# Fitting a minibinder to a helix and its neighboring loops on LacB

A site that mixes nonpolar side chains with exposed backbone poses a chemical problem. Covering nonpolar surface is generally favorable, but burying a backbone amide or carbonyl costs it its hydrogen bonds to water. The site considered here, on the LacB subunit of galactose-6-phosphate isomerase, offers both kinds of surface where a loop runs into a helix.

Target sequence: MKIAIASDLSGFPLKEALVAHLKSKGYDVLDFGIEDANHPQPYYIQAPKVAKAILEKKAEKGILVCGTGQGMAIVANKHKGIYACVVDDIFSAERAKIINNANIITLGGWITAPFVGAQIVDAYLAMEFTQKMEERKEFLTNSFNQVKVLEEENFA

Starting minibinder, 90 residues: MDFKKVEFDSLEATFEFLKSLRPIDVQRQMTPAVYEKMLKKLKKYYKKEGDKVVEKLREIFAASPNPGDRNIRHLFEFTVEALEKAGAEQ

This is the structural model for those sequences.
């Protein structure tokens, strides 16, 4: 599985810990930076790099890290076909995939300690859409399709 | 204290480390590698000492000056859960 990852300056320490963690678990990681703290790039420059990698099928899932994760999610969701969720714990990480079929999760480097972030990412990556909610699979699928309908209406 | 240099060489030393935690140090230094190193040692101690390891961890968290810090709370929750899971798999 190929995973695209990026951060701004605020998310850089957590991003580096997550890159090391993902590589140690055998994932193929496309790291779009930032590359070091002396060359900062803002979240609105960084989030598109991961979003486009997913849209161009260079990665299957993405991880974006800023101070709170919120700006990363906002910007990622400005891209048609991107469904980004801010996640702060195991519960929200799993459900970002299970319920909303998120192809990007975002984390906050001011909020989440690196060992917690590793647990969060593992939880997200272990889930499939509708998993553990098979009796609601049709409902969840229809709900996701309605998000796509809204997307088509708004990204004319 | 530099978390990467902590060896967790005894159960008592590990408990003293956990008692000394400040939120900022956990946020900055509790990496996956440090956490797994600590957890590996605690699993070994739990196999030898049993449930009193979990009981002491709960006592340490209950006495924590930072019970509302998310990272501190996660640390103790993840650790107790992992030890109880390891015990149930025997």
């Amino acid at each position: 599985m190929k995973i695209a990852i990026a951060s701004d300056l605020s998310g850089f320490p957590l991003k580096e810990a997550l890159v090391a963690h993902l590589k140690s678990k055998g994932y193929d990681v496309l790291d779009f930076g930032i590359e070091d703290a002396n060359h900062p790039q803002p979240y609105y420059i960084q989030a598109p790099k991961v979003a486009k990698a997913i849209l161009e099928k260079k990665a299957e899932k993405g991880i974006l890290v800023c101070g709170t994760g919120q700006g990363m999610a906002i910007v990622a969701n400005k891209h048609k076909g991107i469904y980004a969720c801010v996640v702060d714990d195991i519960f929200s990480a799993e459900r970002a995939k299970i319920i909303n079929n998120a192809n990007i999760i975002t984390l906050g480097g001011w909020i989440t300690a690196p060992f917690v972030g590793a647990q969060i990412v593992d939880a997200y990556l272990a889930m499939e859409f509708t998993q553990k909610m098979e009796e609601r699979k049709e409902f969840l699928t229809n709900s996701f399709n309605q998000v796509k309908v809204l997307e088509e209406e708004n990204f004319a | 204290m530099d978390f990467k240099k902590v060896e967790f060489d005894s159960l008592e030393a590990t408990f003293e480390f956990l008692k000394s935690l400040r939120p900022i140090d956990v946020q900055r230094q509790m990496t996956p590698a440090v956490y797994e190193k600590m957890l590996k040692k605690l699993k070994k101690y739990y196999k030898k000492e049993g449930d009193k390891v979990v009981e002491k961890l709960r006592e340490i968290f209950a006495a924590s000056p930072n019970p509302g810090d998310r990272n501190i709370r996660h640390l103790f929750e993840f650790t107790v859960e992992a030890l109880e899971k390891a015990g149930a798999e025997q």

All structures are computed rather than measured, and each effect on binding reflects how a predictive model rates the interface.

In the starting complex, binder residues Met30, Pro32, Tyr35, Leu75 and Phe78 gather around target Phe115, while binder Gln27 and Asn71 hydrogen bond to the backbone of the preceding target loop. Each mutant is made from, and compared with, the best design so far. All mutations are in the binder.

## Around the target helix

The first mutant carries Leu75Glu, replacing a leucine in binder helix 5 that rests against target Phe115. The predicted effect is strongly negative. The calculation finds no reliable placement for the binder, probably because a carboxylate is costly to bury against an aromatic ring. Leucine stays.

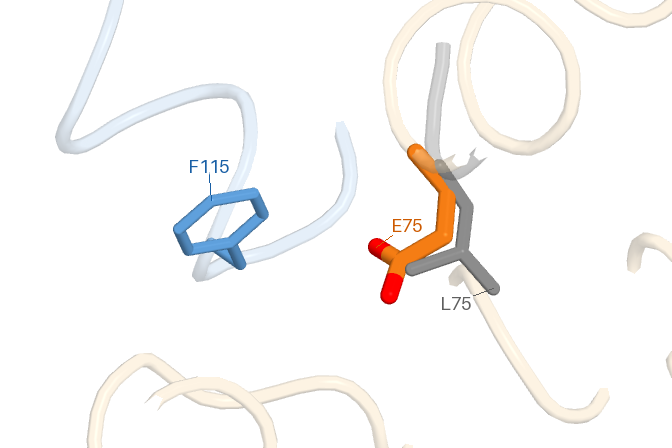
Leu75Glu beside target Phe115, with the old side chain in gray, the new one in orange and the target in blue. The close-ups each come from a single predicted structure, whose polar contacts are dashed; the text counts only contacts that most of the models share.

Pro32Asn changes a residue in binder helix 3 that touches target Pro114, Phe115 and Ala118. This mutant scores below the starting design and is dropped. Asparagine still meets Ala118 and forms a hydrogen bond to target His21, but that apparently does not repay the lost packing on Pro114 and Phe115.

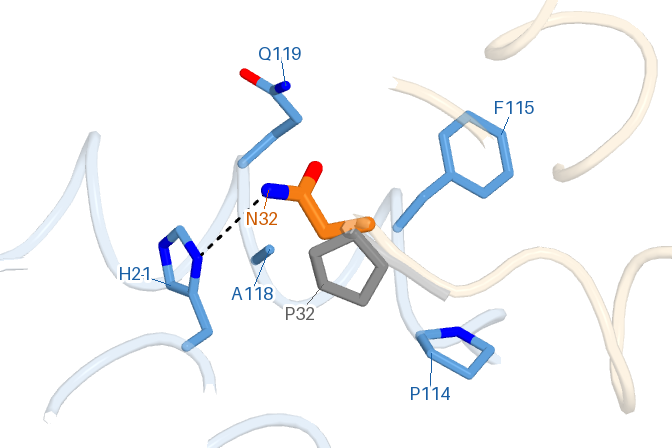
Pro32Asn with target His21, Pro114, Phe115, Ala118 and Gln119.

In helix 5, His74Leu replaces a histidine lying against target Asp89 and Val116. The mutation is expected to help, and it is carried forward. Leucine keeps only the Val116 contact, a plausible match between aliphatic side chains. Elsewhere, binder Gln27 gains a hydrogen bond to the backbone of target Thr112 and binder Pro32 reaches target His21, so a small shift in fit may also contribute.

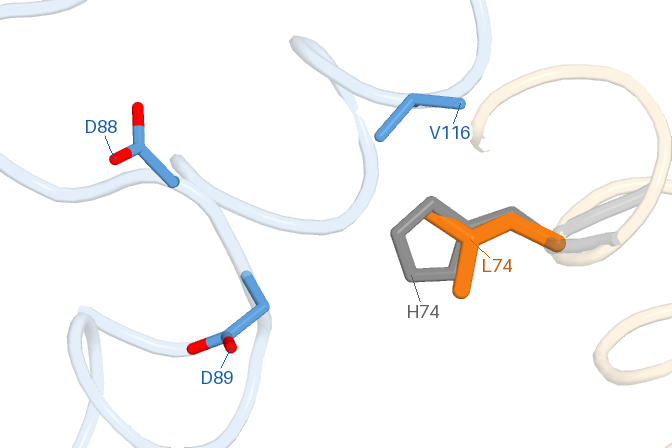
His74Leu with target Asp88, Asp89 and Val116.

The next mutant combines Met30Ile and Leu75Phe. Both original side chains touch target Phe115, and Met30, in a binder loop, also makes a backbone-to-backbone hydrogen bond with it. The calculation strongly disfavors the pair, and neither is kept. With no dependable complex to inspect, crowding around Phe115 is only a guess, and the blame cannot be divided.

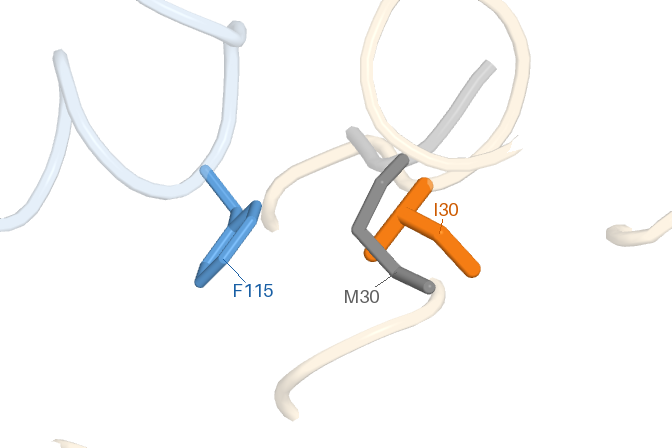
Met30Ile beside target Phe115.

Pro32Asp puts an acid in place of the proline, which now contacts target His21 as well as Pro114, Phe115 and Ala118. The mutant scores far below the best design so far and is discarded. No convincing bound arrangement emerges. Aspartate likely sacrifices the packing of the proline ring while bringing charge to a largely nonpolar patch.

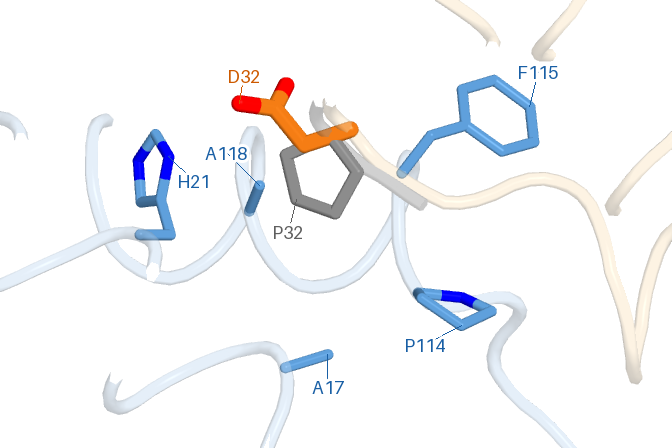
Pro32Asp with target Ala17, His21, Pro114, Phe115 and Ala118.

## The target loops and the adjoining helix face

Binder Asn71, in helix 5, hydrogen bonds to the backbone of target Ile111 and Ala113 and lies against Ala113. Changing it to methionine, Asn71Met, has a large negative predicted effect. Methionine packs against target Thr112, Ala113 and Val116 but cannot replace the amide's hydrogen bonds, so it probably covers backbone groups without satisfying them. Asparagine is retained.

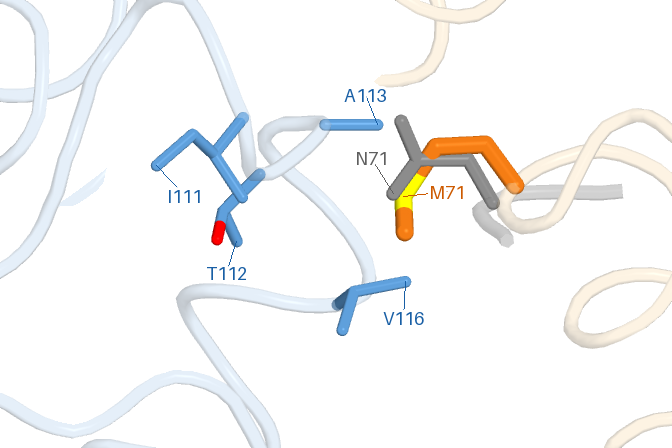
Asn71Met with target Ile111, Thr112, Ala113 and Val116.

Pro32Leu and Arg70Asn come together. The proline sits against target His21, Pro114, Phe115 and Ala118, while the arginine, in helix 5, hydrogen bonds to target Thr112 and the backbone of Asp88. The combination is expected to hurt greatly and is set aside. Leu32 loses Pro114, and Asn70 keeps only the bond to Asp88. Binder Gln27 also trades its bond to Thr112 for packing on target Trp110 and Ile111. Either mutation could be responsible.

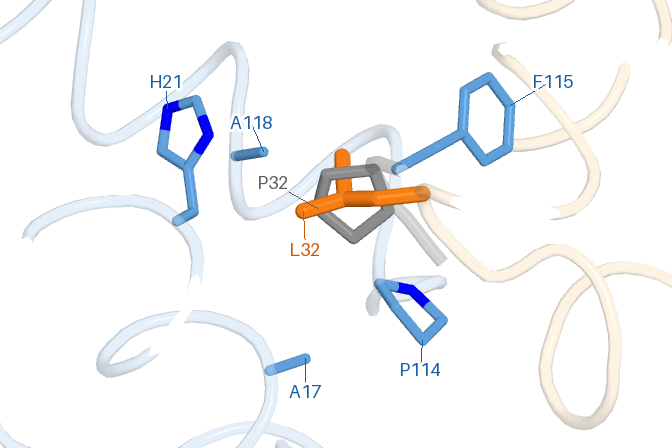
Pro32Leu, from the double mutant, with target Ala17, His21, Pro114, Phe115 and Ala118.

Another mutant pairs Thr31Ile with Phe78Ala. Binder Thr31, a loop residue, only grazes target Pro114 and Phe115, whereas Phe78 in helix 5 spans target Ile90, Phe115, Val116 and Gln119. This pair is heavily disfavored and is not adopted. The binder can no longer be placed with confidence. Removing so broad an aromatic contact is a likely cause, although the change at position 31 may matter too.

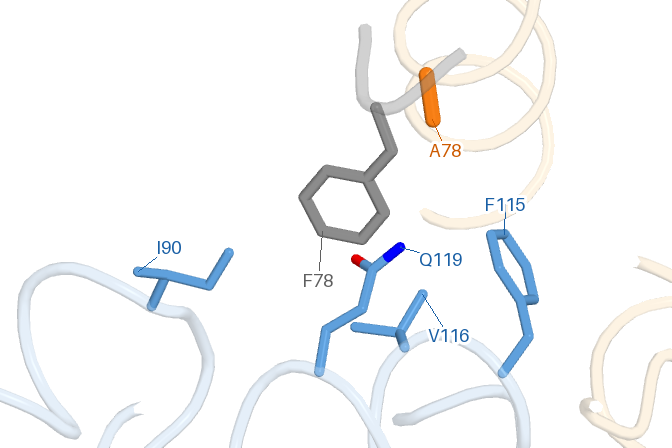
Phe78Ala with target Ile90, Phe115, Val116 and Gln119.

## Beside target Pro114

Pro32Leu now appears alone, again replacing the ring that meets target His21, Pro114, Phe115 and Ala118. It scores far below the best design so far, so the leucine needs no accompanying mutation to do harm. It touches only His21 and Ala118. Binder Gln27 and Arg70 gain some packing, but Gln27 loses its bond to target Thr112. Proline stays: its compact ring seems to fit against Pro114 and Phe115 better than any replacement tried, and its rigidity may also steady helix 3.

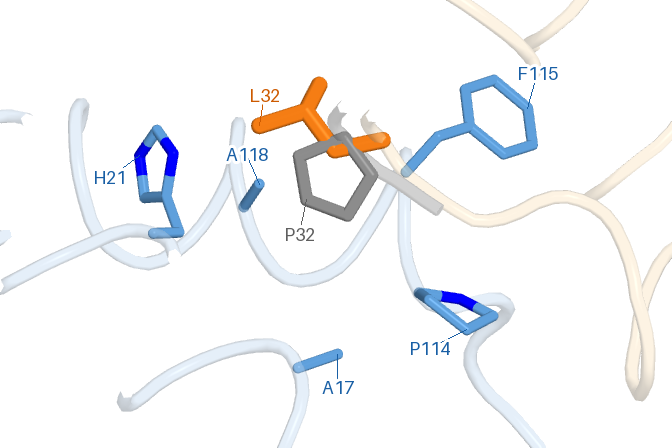
Pro32Leu alone, with target Ala17, His21, Pro114, Phe115 and Ala118.

Thr31Phe places an aromatic ring where threonine just brushes target Pro114 and Phe115. The predicted effect is sharply negative, and threonine is kept. The model yields no trustworthy complex, so contacts cannot explain the result. Perhaps the binder loop needs a small polar residue here to hold its shape.

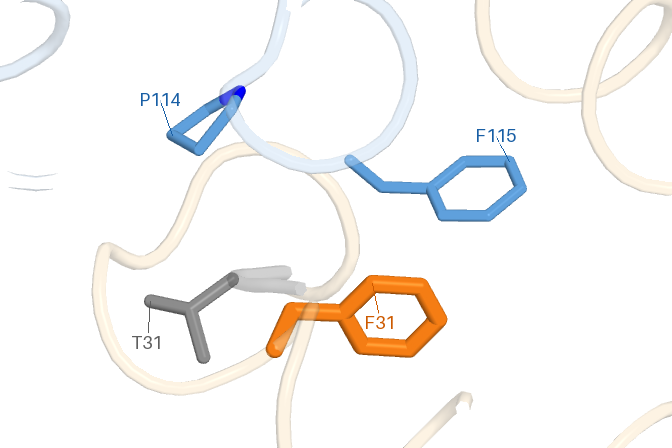
Thr31Phe with target Pro114 and Phe115.

## The binder loop before helix 5

Pro67Arg and Asp69Asn alter loop residues that have no persistent contact with the target. The calculation favors this mutant, and both mutations are carried forward. Neither new side chain makes a lasting contact either, leaving the gain unexplained. A change in loop shape could contribute, as could a more positive charge in the neighborhood of target Asp88 and Asp89, but neither mutation can be credited alone.

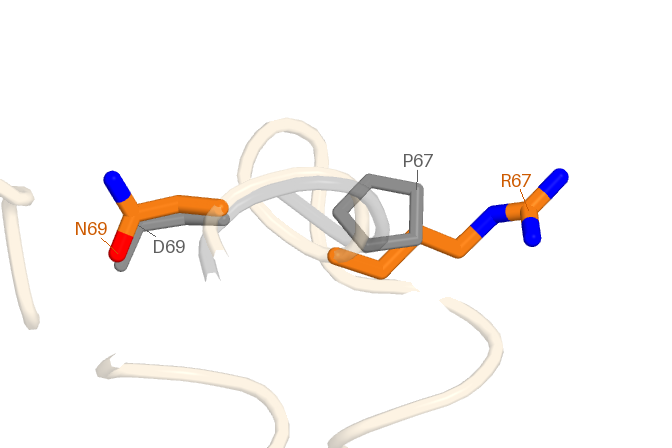
Pro67Arg and Asp69Asn, with no target residue close enough to be drawn.

## The cluster around target Phe115

Thr31Trp enlarges the residue that skims target Pro114 and Phe115, while Leu75Ile in the same mutant reshapes a side chain resting on Phe115. Together they are expected to hurt badly, and both are dropped. Trp31 packs against target Ala17 and Pro114, and Ile75 still meets Phe115, so the contacts reveal no obvious defect. Bulk at position 31 is a suspect, given Thr31Phe, but isoleucine may also fit less well.

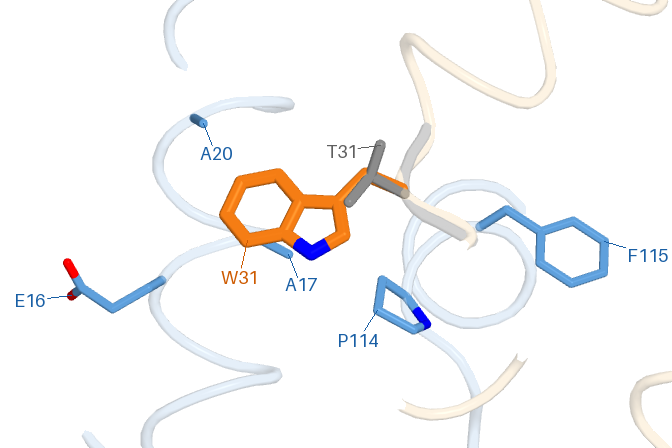
Thr31Trp with target Glu16, Ala17, Ala20, Pro114 and Phe115.

Met30Val shortens the residue that holds target Phe115 through both side chain and backbone. The mutant scores far below the best design so far. Valine still touches Phe115, but the backbone hydrogen bond is gone, as is the bond from binder Gln27 to target Thr112. Branching close to the backbone may displace the binder loop, which would also fit the earlier mutant containing Met30Ile. Methionine remains.

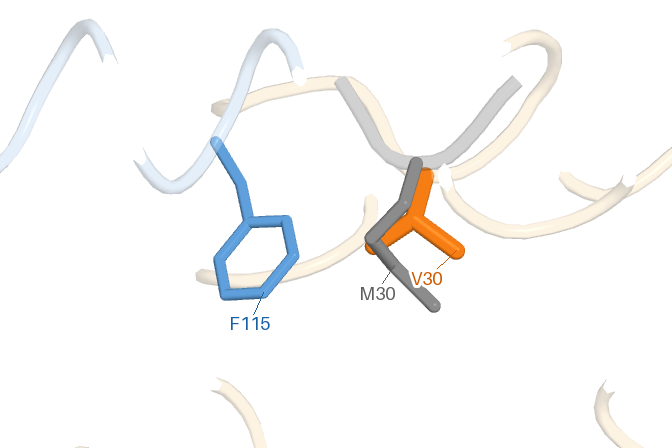
Met30Val beside target Phe115.

Leu75Phe, this time alone, exchanges the leucine on target Phe115 for an aromatic residue. It is disfavored by the calculation and is not kept. Phenylalanine preserves the contact, which suggests that nonpolar character is not enough and that leucine's size and shape suit this space better.

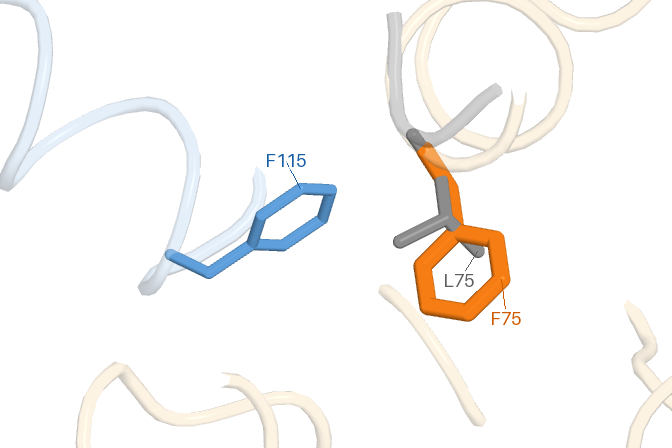
Leu75Phe beside target Phe115.

## The target loop from Gly109 to Ala113

Gln27Leu removes an amide in binder helix 2 that, at this stage, hydrogen bonds to the backbone of target Gly109 and Thr112. The predicted effect is positive, and leucine is carried forward. It packs against target Trp110, Ile111 and Thr112. The glutamine's bonds, which vary among the earlier mutants, may offer little advantage over bonds to water, making nonpolar contact the better use of this position.

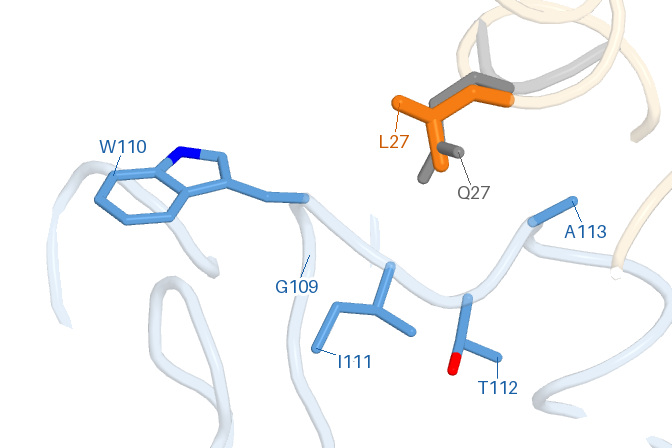
Gln27Leu with target Gly109, Trp110, Ile111, Thr112 and Ala113.

Leu27Gln replaces that leucine on target Trp110, Ile111 and Thr112, and is joined by Gly68Asp at a loop position with no stable target contact. This mutant scores below the best design so far and is discarded. Gln27 regains its bonds to the backbone of target Gly109 and Thr112, while Asp68 finds no steady partner on the target. Loss of the leucine packing is the simplest reading, though the added acid may contribute.

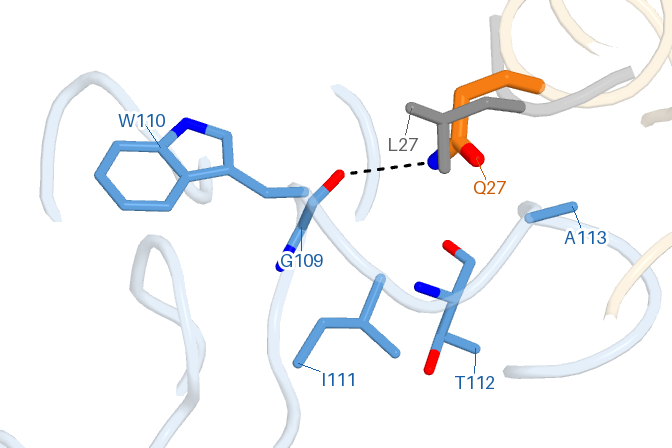
Leu27Gln with target Gly109, Trp110, Ile111, Thr112 and Ala113.

## The interface as a whole

The best design overall carries Gln27Leu, Pro67Arg, Asp69Asn and His74Leu. It scores far above the starting design, and its interface is predicted with confidence.

Final sequence: MDFKKVEFDSLEATFEFLKSLRPIDVLRQMTPAVYEKMLKKLKKYYKKEGDKVVEKLREIFAASPNRGNRNIRLLFEFTVEALEKAGAEQ

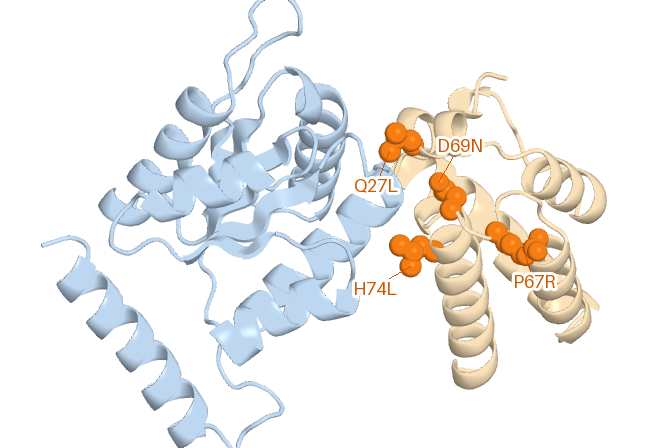
The final complex, with the target in pale blue, the binder in pale orange and the side chains that differ from the start as orange spheres.

The predictions favor a closely fitted nonpolar cluster around target Phe115, built from binder Met30, Pro32, Tyr35, Leu75 and Phe78. Methionine at 30 preserves a backbone hydrogen bond, proline at 32 covers target Pro114 as well, and leucine at 75 is preferred to both an acid and an aromatic ring. The case for aromatic residues at 35 and 78 rests mainly on modelled contacts, since Tyr35 is never mutated and Phe78 never alone.

Beside this cluster, the calculation prefers leucine at binder position 27, against target Trp110 and Ile111, and at 74, against target Val116. It favors asparagine at 71 to satisfy the target loop's backbone. Binder Arg70 bonds to the backbone of target Asp88 and forms a salt bridge with Asp89 in the final model, although its separate contribution is untested. Binder Arg67 and Asn69 are favored as a pair, without steady contact.

The predictions argue against acids at binder positions 32 and 75, branching near the backbone at 30, bulky residues at 31, and trading the hydrogen bonds of Asn71 for packing alone.